Biochemist: The target is a peptidyl-prolyl cis-trans isomerase from Bacteroidota, possibly a single domain of it, and the binder is a 66-residue minibinder.

Target: MKKLVSAFMLLTLFVSCSLDKNEVVDYTAQNEQEIKDYLTKNNLTAKRTNSGLYYIINEEGTGEHPTATSNVTVIYKGYFTNGTVFDQSKPEGFTVGLNQVIKGWTEGIPYFKKGGSGVLLVPAHLGYGSFNYGPIPGGSVLLFDIKLVSIN

Starting binder: QIEQLKQEIAELLRQIHEVLQKMYREMKEPGSMLRSAPVREYQDLQEELLRKRRELEEEERKAAQQ

Folding the sequences together gives this model.
């Protein structure tokens, strides 16, 4: 097993001869199974999209759906499959353009209507990918409890 | 075709490294993890990298069957 190096270790060169090919871990199959296992363990049923995004609508909401470029206000809590929270909005919510967020939100938030709520279960390729990013280990499935407050 | 794909993959990895450094720098700012300005660039680069990796694996498989 080749040793990862220090400060920029995600892409740093290994100690021996040059590798014959560059590797990045593709977590897609692993994340799919992790999401299915999470849903089963918690007695949840979710819809799956063609991208591998899973979502649950708990409260339907009213009106129209936002689009992939809408500006919205969302109350959210982001956590891992073990329940550890990595981010959370203030009570008044988080206002953002859906074209400026992770792909899982750009695709997933439009399934909600104003006042609606539910859960997004986001595989890494729709989240923060294969590399560590702050408190999020590379390859993490991300769960988001979502309340769509407004479409601005 | 194989060597061109390897070169393209190496360049994508370099670009990902640069974007990841920008993401780490922005992480120091107060606010949501979701608001990081370079996150979409990073996601787009990683998606292309994974696609190129699959293309390379297919080309290597074809070459091994000759």
């Amino acid at each position: 097993m080749k040793k990862l190096v220090s400060a920029f270790m995600l892409l740093t060169l290994f100690v021996s001869c040059s590798l014959d090919k560059n590797e990045v871990v593709d977590y897609t199959a692993q994340n799919e199974q992790e999401i299915k296992d999470y849903l089963t363990k918690n007695n949840l049923t979710a819809k799956r999209t063609n991208s591998g995004l899973y979502y649950i609508i708990n409260e339907e909401g009213t009106g129209e759906h936002p689009t992939a470029t809408s500006n919205v206000t969302v109350i959210y809590k982001g956590y891992f499959t073990n329940g550890t929270v990595f981010d959370q909005s203030k009570p008044e919510g988080f206002t953002v353009g859906l074209n400026q967020v992770i792909k899982g939100w750009t695709e997933g938030i439009p399934y909600f209507k104003k006042g609606g709520s539910g859960v997004l279960l986001v595989p890494a390729h729709l989240g923060y990918g294969s590399f560590n990013y702050g408190p999020i280990p590379g390859g993490s499935v991300l769960l988001f409890d979502i309340k769509l407050v407004s479409i601005n | 075709q194989i060597e061109q794909l390897k070169q393209e993959i190496a360049e994508l990895l370099r670009q990902i490294h640069e974007v990841l450094q920008k993401m780490y720098r922005e992480m120091k700012e107060p606010g949501s993890m979701l608001r990081s300005a370079p996150v979409r660039e990073y996601q787009d680069l990683q998606e292309e990298l994974l696609r190129k990796r699959r293309e390379l694996e297919e080309e290597e498989r074809k070459a091994a069957q000759q």

What is the site like?

Structural biologist: The target has an aromatic pocket, including Tyr76, Phe94 and Trp105, beside Lys103 and a loop from Gly127 to Pro135. The binder covers it with two helices and their connecting loop. All structures and binding outcomes here are computed, not measured.

Biochemist: With the starting binder as the reference, how does L13Q/M27S/L34P/R40Q do?

Structural biologist: It comes out behind in the prediction, with no reliable placement on the target. In the reference, binder Leu34 fills the pocket and Arg40 hydrogen-bonds to target Asn99 and Thr106. Disturbing either could matter.

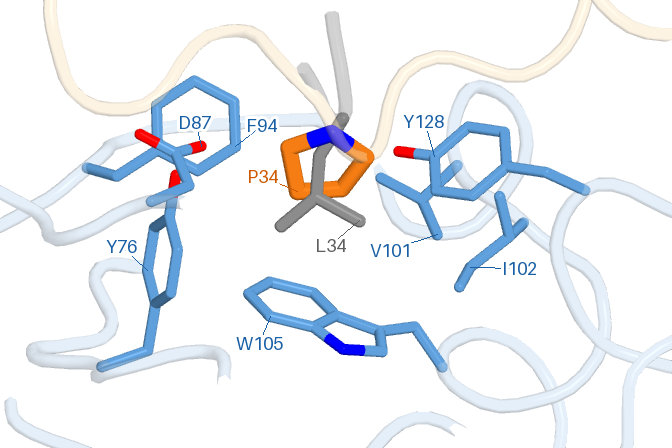
L34P near target Tyr76, Phe94 and Trp105, with the old side chain gray, the new one orange and target residues blue. The close-ups each come from a single predicted structure, whose polar contacts are dashed; some don't hold up in repeat predictions, and the text doesn't count them.

Biochemist: What about Y24I/M33W/L34V?

Structural biologist: It comes out level, so the reference stays. Binder Val34 keeps most of leucine's pocket contacts, and Trp33 adds target Phe86, but Ile24 loses tyrosine's hydrogen bond to target Asn132. Gains and losses may cancel.

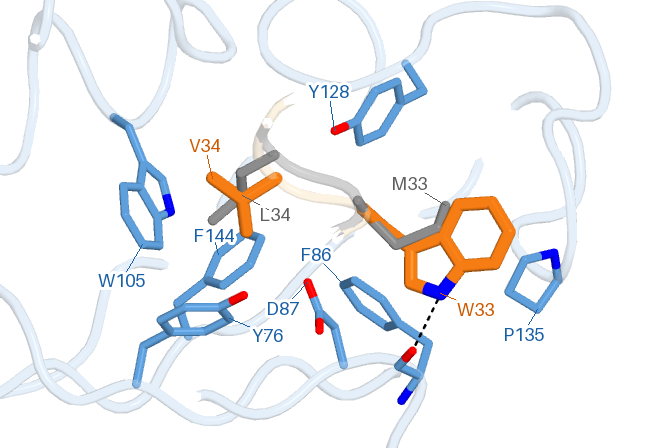
L34V and M33W among target Tyr76, Phe86, Asp87 and Trp105.

Biochemist: And R35I/Y42A?

Structural biologist: Again the prediction is about even. Binder Ile35 touches target Val96 as well as Phe94, while Ala42 gives up tyrosine's hold on target Tyr128. That ring seems dispensable here, unless isoleucine compensates.

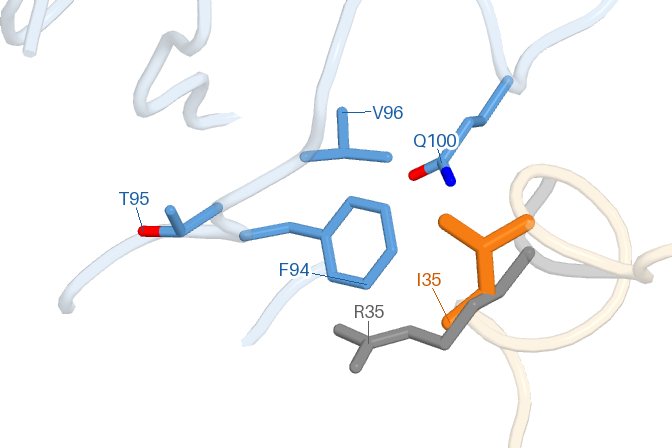
R35I beside target Phe94 and Val96.

Biochemist: How does H17Q/R40H fare?

Structural biologist: It comes out far ahead in the prediction and becomes the reference. Binder position 17 makes no lasting contact either way, so I suspect His40. It keeps arginine's hydrogen bond to target Thr106, trades the Asn99 backbone bond for Val101, and lies against Asn99, Lys103 and Thr106. A compact, largely neutral ring may suit the neighborhood of a lysine better.

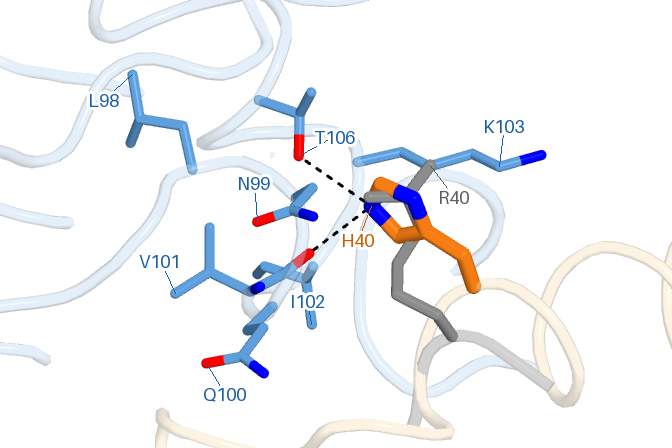
R40H near target Asn99, Val101, Lys103 and Thr106.

Biochemist: From there, L34W/H40Q/Q43N/Q46M?

Structural biologist: That falls far behind. Binder Trp34 reaches more of the pocket, but Gln40 loses histidine's hydrogen bonds. Shorter Asn43 drops glutamine's bonds to the target backbone at Lys103, Leu126 and Gly127, and Met46 drops the one to Ser130. Extra packing apparently cannot replace that polar network.

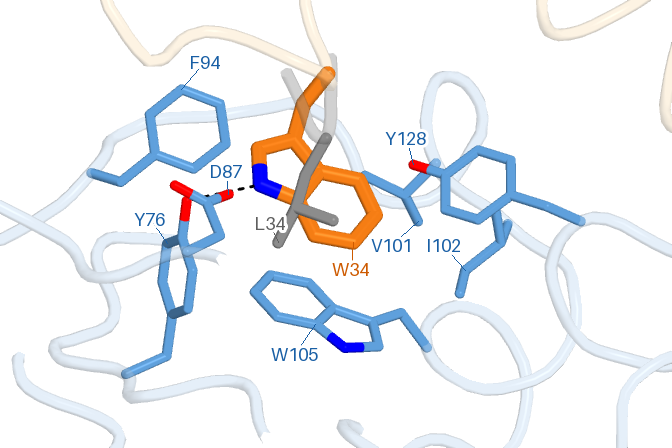
L34W among target Tyr76, Phe94, Ile102 and Trp105.

Biochemist: What happens with S36A/L49F?

Structural biologist: The prediction puts it behind. Binder Phe49 adds target Glu23 to its Val24 contact, but Ala36 loses serine's backbone hydrogen bond with target Gln100, perhaps loosening the binder's loop.

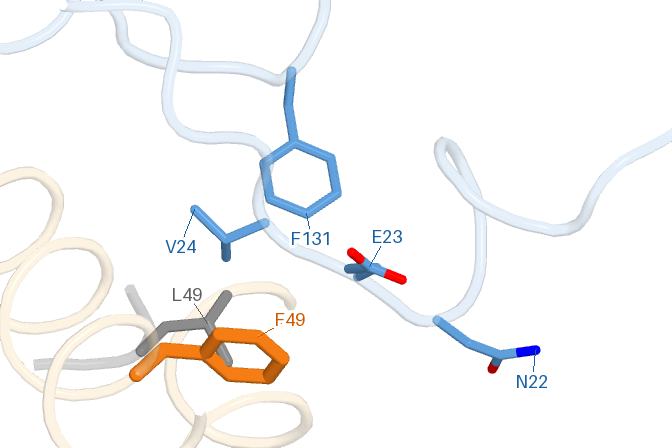
L49F beside target Glu23 and Val24.

Biochemist: And Y42I/Q43D/L50E?

Structural biologist: Far behind, and its position on the target is uncertain. Binder Asp43 cannot donate hydrogen bonds as glutamine does, and Glu50 would bring negative charge to where leucine touches target Asp26. Both are plausible causes.

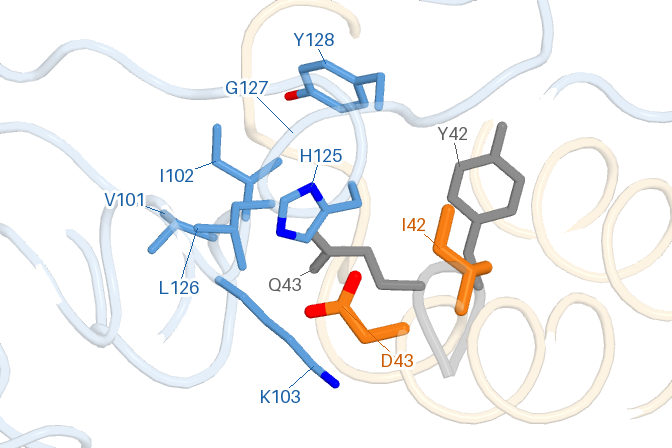
Q43D and Y42I, overlaid on the reference pose, near target Lys103, Leu126 and Tyr128.

Biochemist: How about L13I/L20Q/V39I/Y42N?

Structural biologist: This design trails by a wide margin. Binder Ile39 touches target Val101 and Ile102 just as valine does, while Asn42 only grazes target Tyr128. Since the design with Ala42 holds level, the contacts offer no clear explanation.

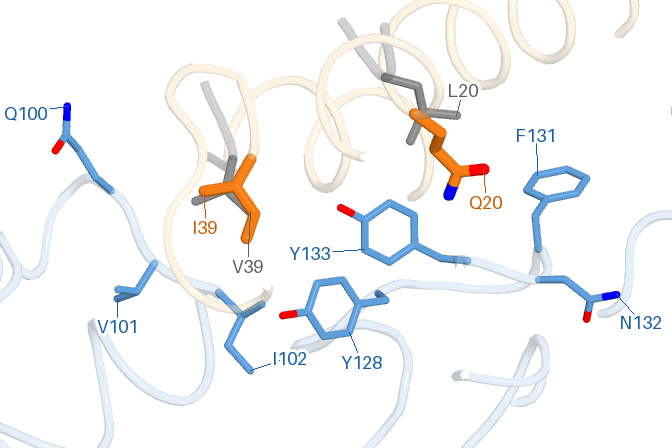
V39I and L20Q with target Val101, Ile102, Phe131 and Tyr133.

Biochemist: What does M27A/M33P give?

Structural biologist: It lands far behind. Binder Ala27 nearly loses methionine's contact with target Tyr133. Pro33 makes new contacts, but the binder shifts and its Ser36 lets go of target Gln100. Proline's rigid backbone may be distorting the loop.

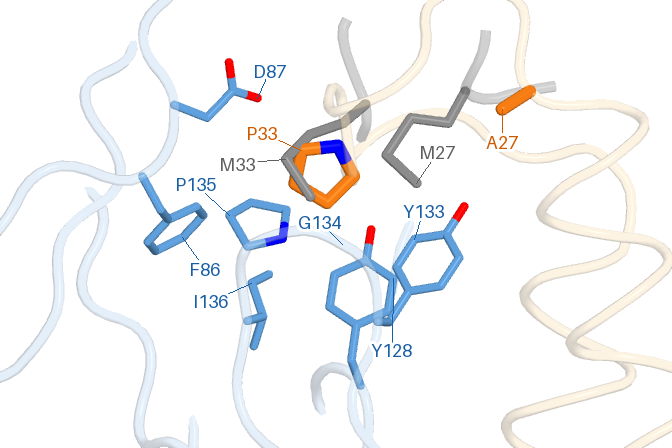
M33P and M27A near target Asp87, Tyr128 and Tyr133.

Biochemist: And Y42K/Q46I?

Structural biologist: It comes out far behind, without a dependable binding pose. Binder Tyr42 and Gln46 hydrogen-bond to the target backbone at Tyr128 and Ser130 in the reference, and replacing both may leave that loop unsecured.

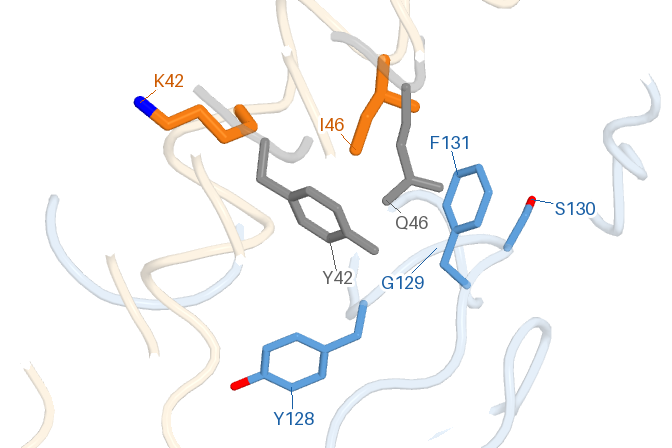
Y42K and Q46I, overlaid on the reference pose, beside target Tyr128, Ser130 and Phe131.

Biochemist: What about M33I/R35E/Q46D?

Structural biologist: It comes out ahead in the prediction and takes over as the reference. The pose shifts, and binder Ile33 gains packing and a backbone bond with target Tyr128. Glu35 keeps target Val96 but leaves Phe94, while Asp46 bonds to both the backbone and side chain of target Ser130. Those added bonds may help, though no mutation is isolated.

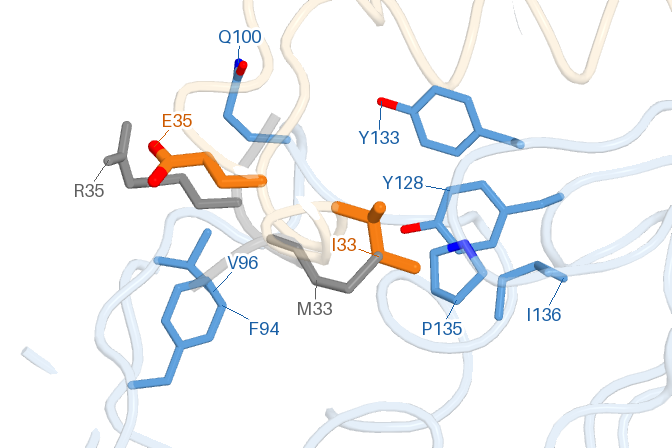
M33I and R35E with target Phe94, Val96, Tyr128 and Tyr133.

Biochemist: On that background, I16V/D46E/L50F/R53Y?

Structural biologist: The prediction places it far behind. Binder Phe50 spreads from target Asp26 onto Val24, Val25 and Ser130, but Glu46 loses the bond to the Ser130 side chain. The bulkier residues may crowd this edge.

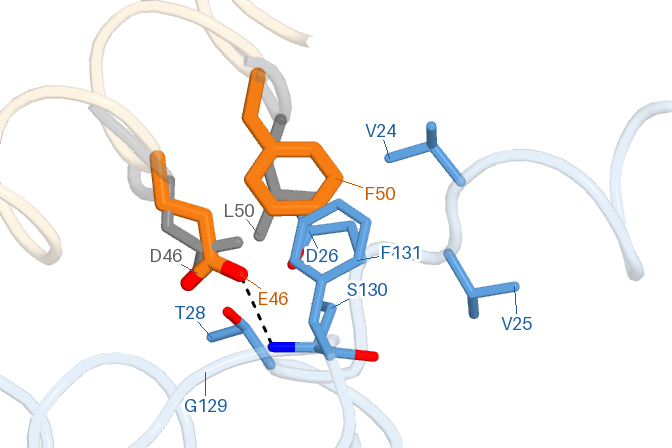
L50F and D46E near target Val24, Asp26 and Ser130.

Biochemist: And D46N/L49M/L50I/R54T?

Structural biologist: Also far behind. Binder Asn46 retains only the backbone bond to target Ser130, Met49 leaves target Phe131, and Thr54 loses arginine's salt bridge with target Asp26. The losses probably add up.

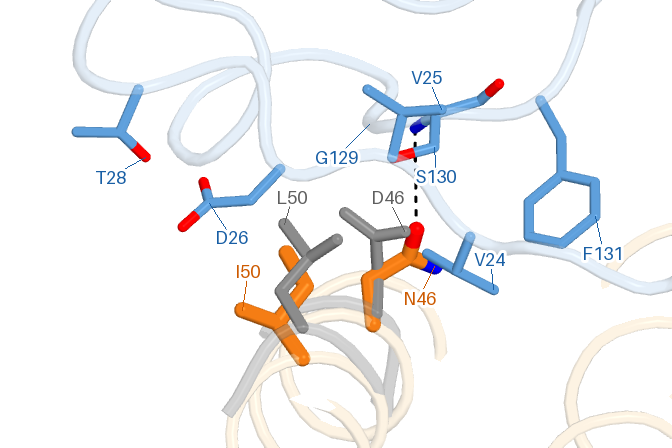
D46N and L50I beside target Asp26 and Ser130.

Biochemist: How does S36M/R53K compare?

Structural biologist: It drops far behind the reference. Binder Lys53 gains a hydrogen bond to target Val24, but Met36 loses the Gln100 backbone bond, and His40 stops packing against target Lys103 and Thr106. As with Ala36, replacing serine may unsettle the loop.

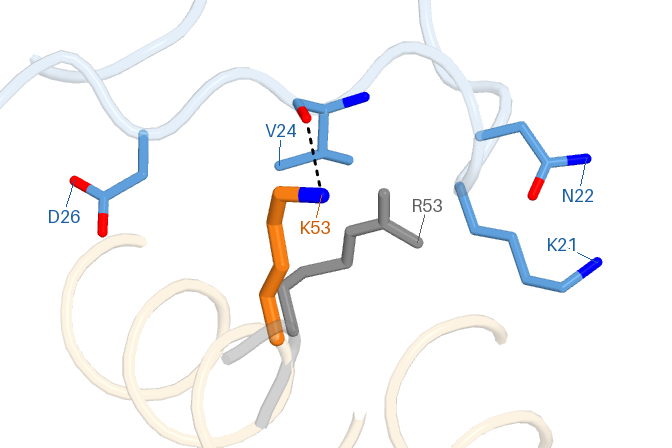
R53K near target Asn22 and Val24.

Biochemist: What about I33N/L34F/H40W/R54M?

Structural biologist: That one comes out far behind. The binder's loop rearranges: Phe34 leaves the pocket for roughly Ile33's old place, and polar Asn33 moves to target Tyr76 and Phe94, probably a poor exchange. Trp40 also loses the bond to target Thr106, and Met54 the Asp26 salt bridge.

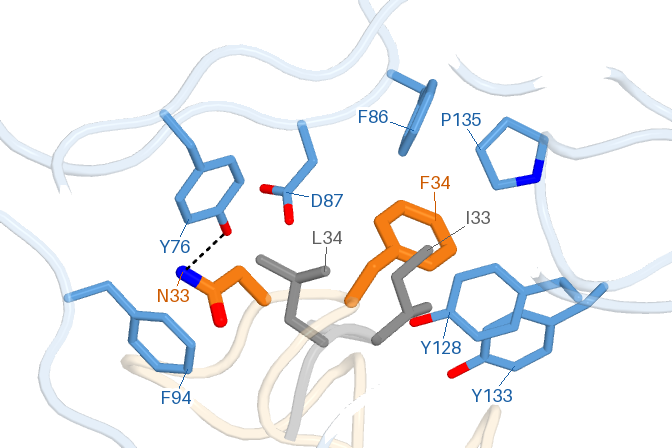
L34F and I33N among target Tyr76, Phe94, Tyr128 and Tyr133.

Biochemist: And Y24N/D44Y/D46G/L50I?

Structural biologist: It sits far behind in the prediction. Binder Asn24 preserves tyrosine's contacts with target Tyr133 and Gly134, so I suspect Tyr44, which forfeits the salt bridge to target Lys103, and Gly46, which releases Ser130 and may weaken the helix.

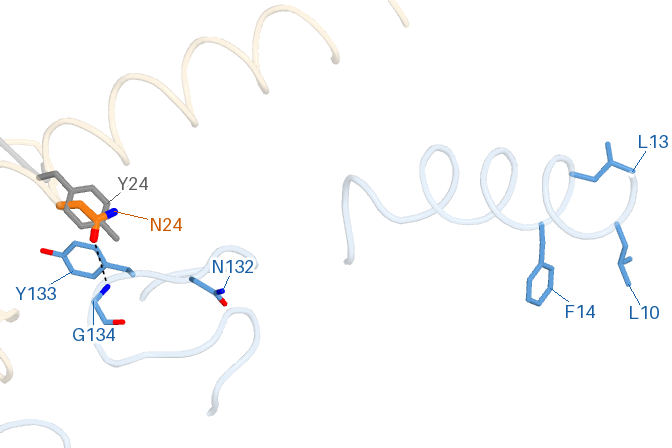
Y24N beside target Asn132, Tyr133 and Gly134.

Biochemist: How does R25E/E29K/D46Q/L49A do?

Structural biologist: It comes out ahead and becomes the reference. Restored binder Gln46 hydrogen-bonds to the target backbone at Tyr128 and Ser130, and packs against Val24, Gly129 and Phe131. Ala49 keeps target Val24 but leaves Phe131, perhaps making room for glutamine. Binder Gln17 now bonds to target Asn22. Glu25 and Lys29 make no lasting target contact, though indirect effects are possible.

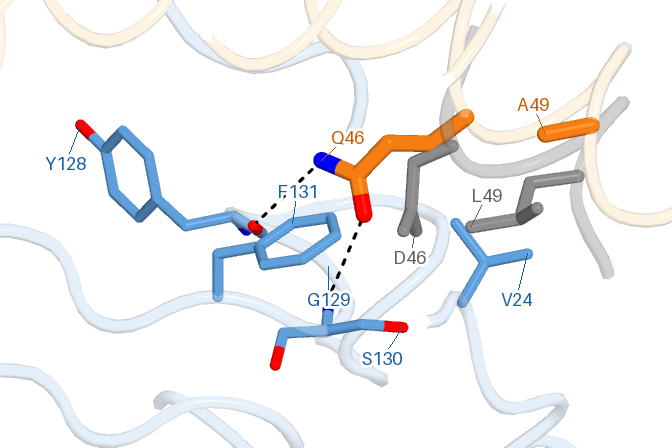
D46Q and L49A with target Val24, Tyr128, Ser130 and Phe131.

Biochemist: Which design is best overall?

Structural biologist: That one, far ahead of the start in the prediction, with a confidently modelled interface. It carries H17Q/R25E/E29K/M33I/R35E/R40H/L49A.

Final binder: QIEQLKQEIAELLRQIQEVLQKMYEEMKKPGSILESAPVHEYQDLQEEALRKRRELEEEERKAAQQ

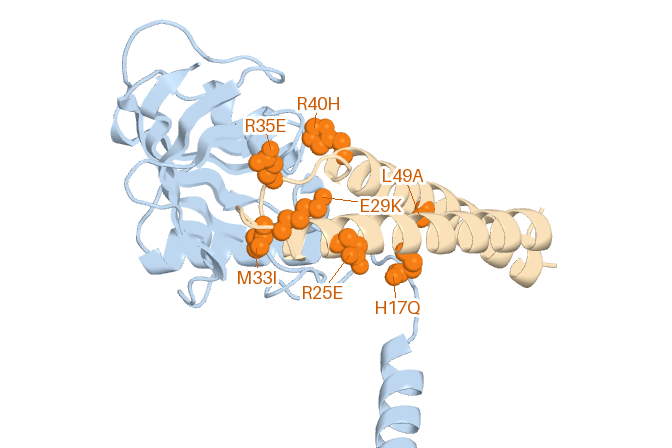
The final complex, with the target pale blue, the binder pale orange and side chains that differ from the start as orange spheres.

Biochemist: So what does this target want from a binder?

Structural biologist: The predictions favor a modest aliphatic side chain at binder position 34 for the aromatic pocket, with hydrophobic Ile33 beside it and Ser36 holding target Gln100. They favor hydrogen bonds to exposed target backbone from binder His40, Tyr42, Gln43 and Gln46, with aspartate an alternative at 46. The favored charges are binder Asp44 against target Lys103 and binder Arg54 against target Asp26.

Most of this is inferred from combined mutations. With that caution, the predictions argue against proline in the binder's loop, large aromatics at 34 or 40, shortening Gln43, and trading hydrogen bonds or salt bridges for extra bulk.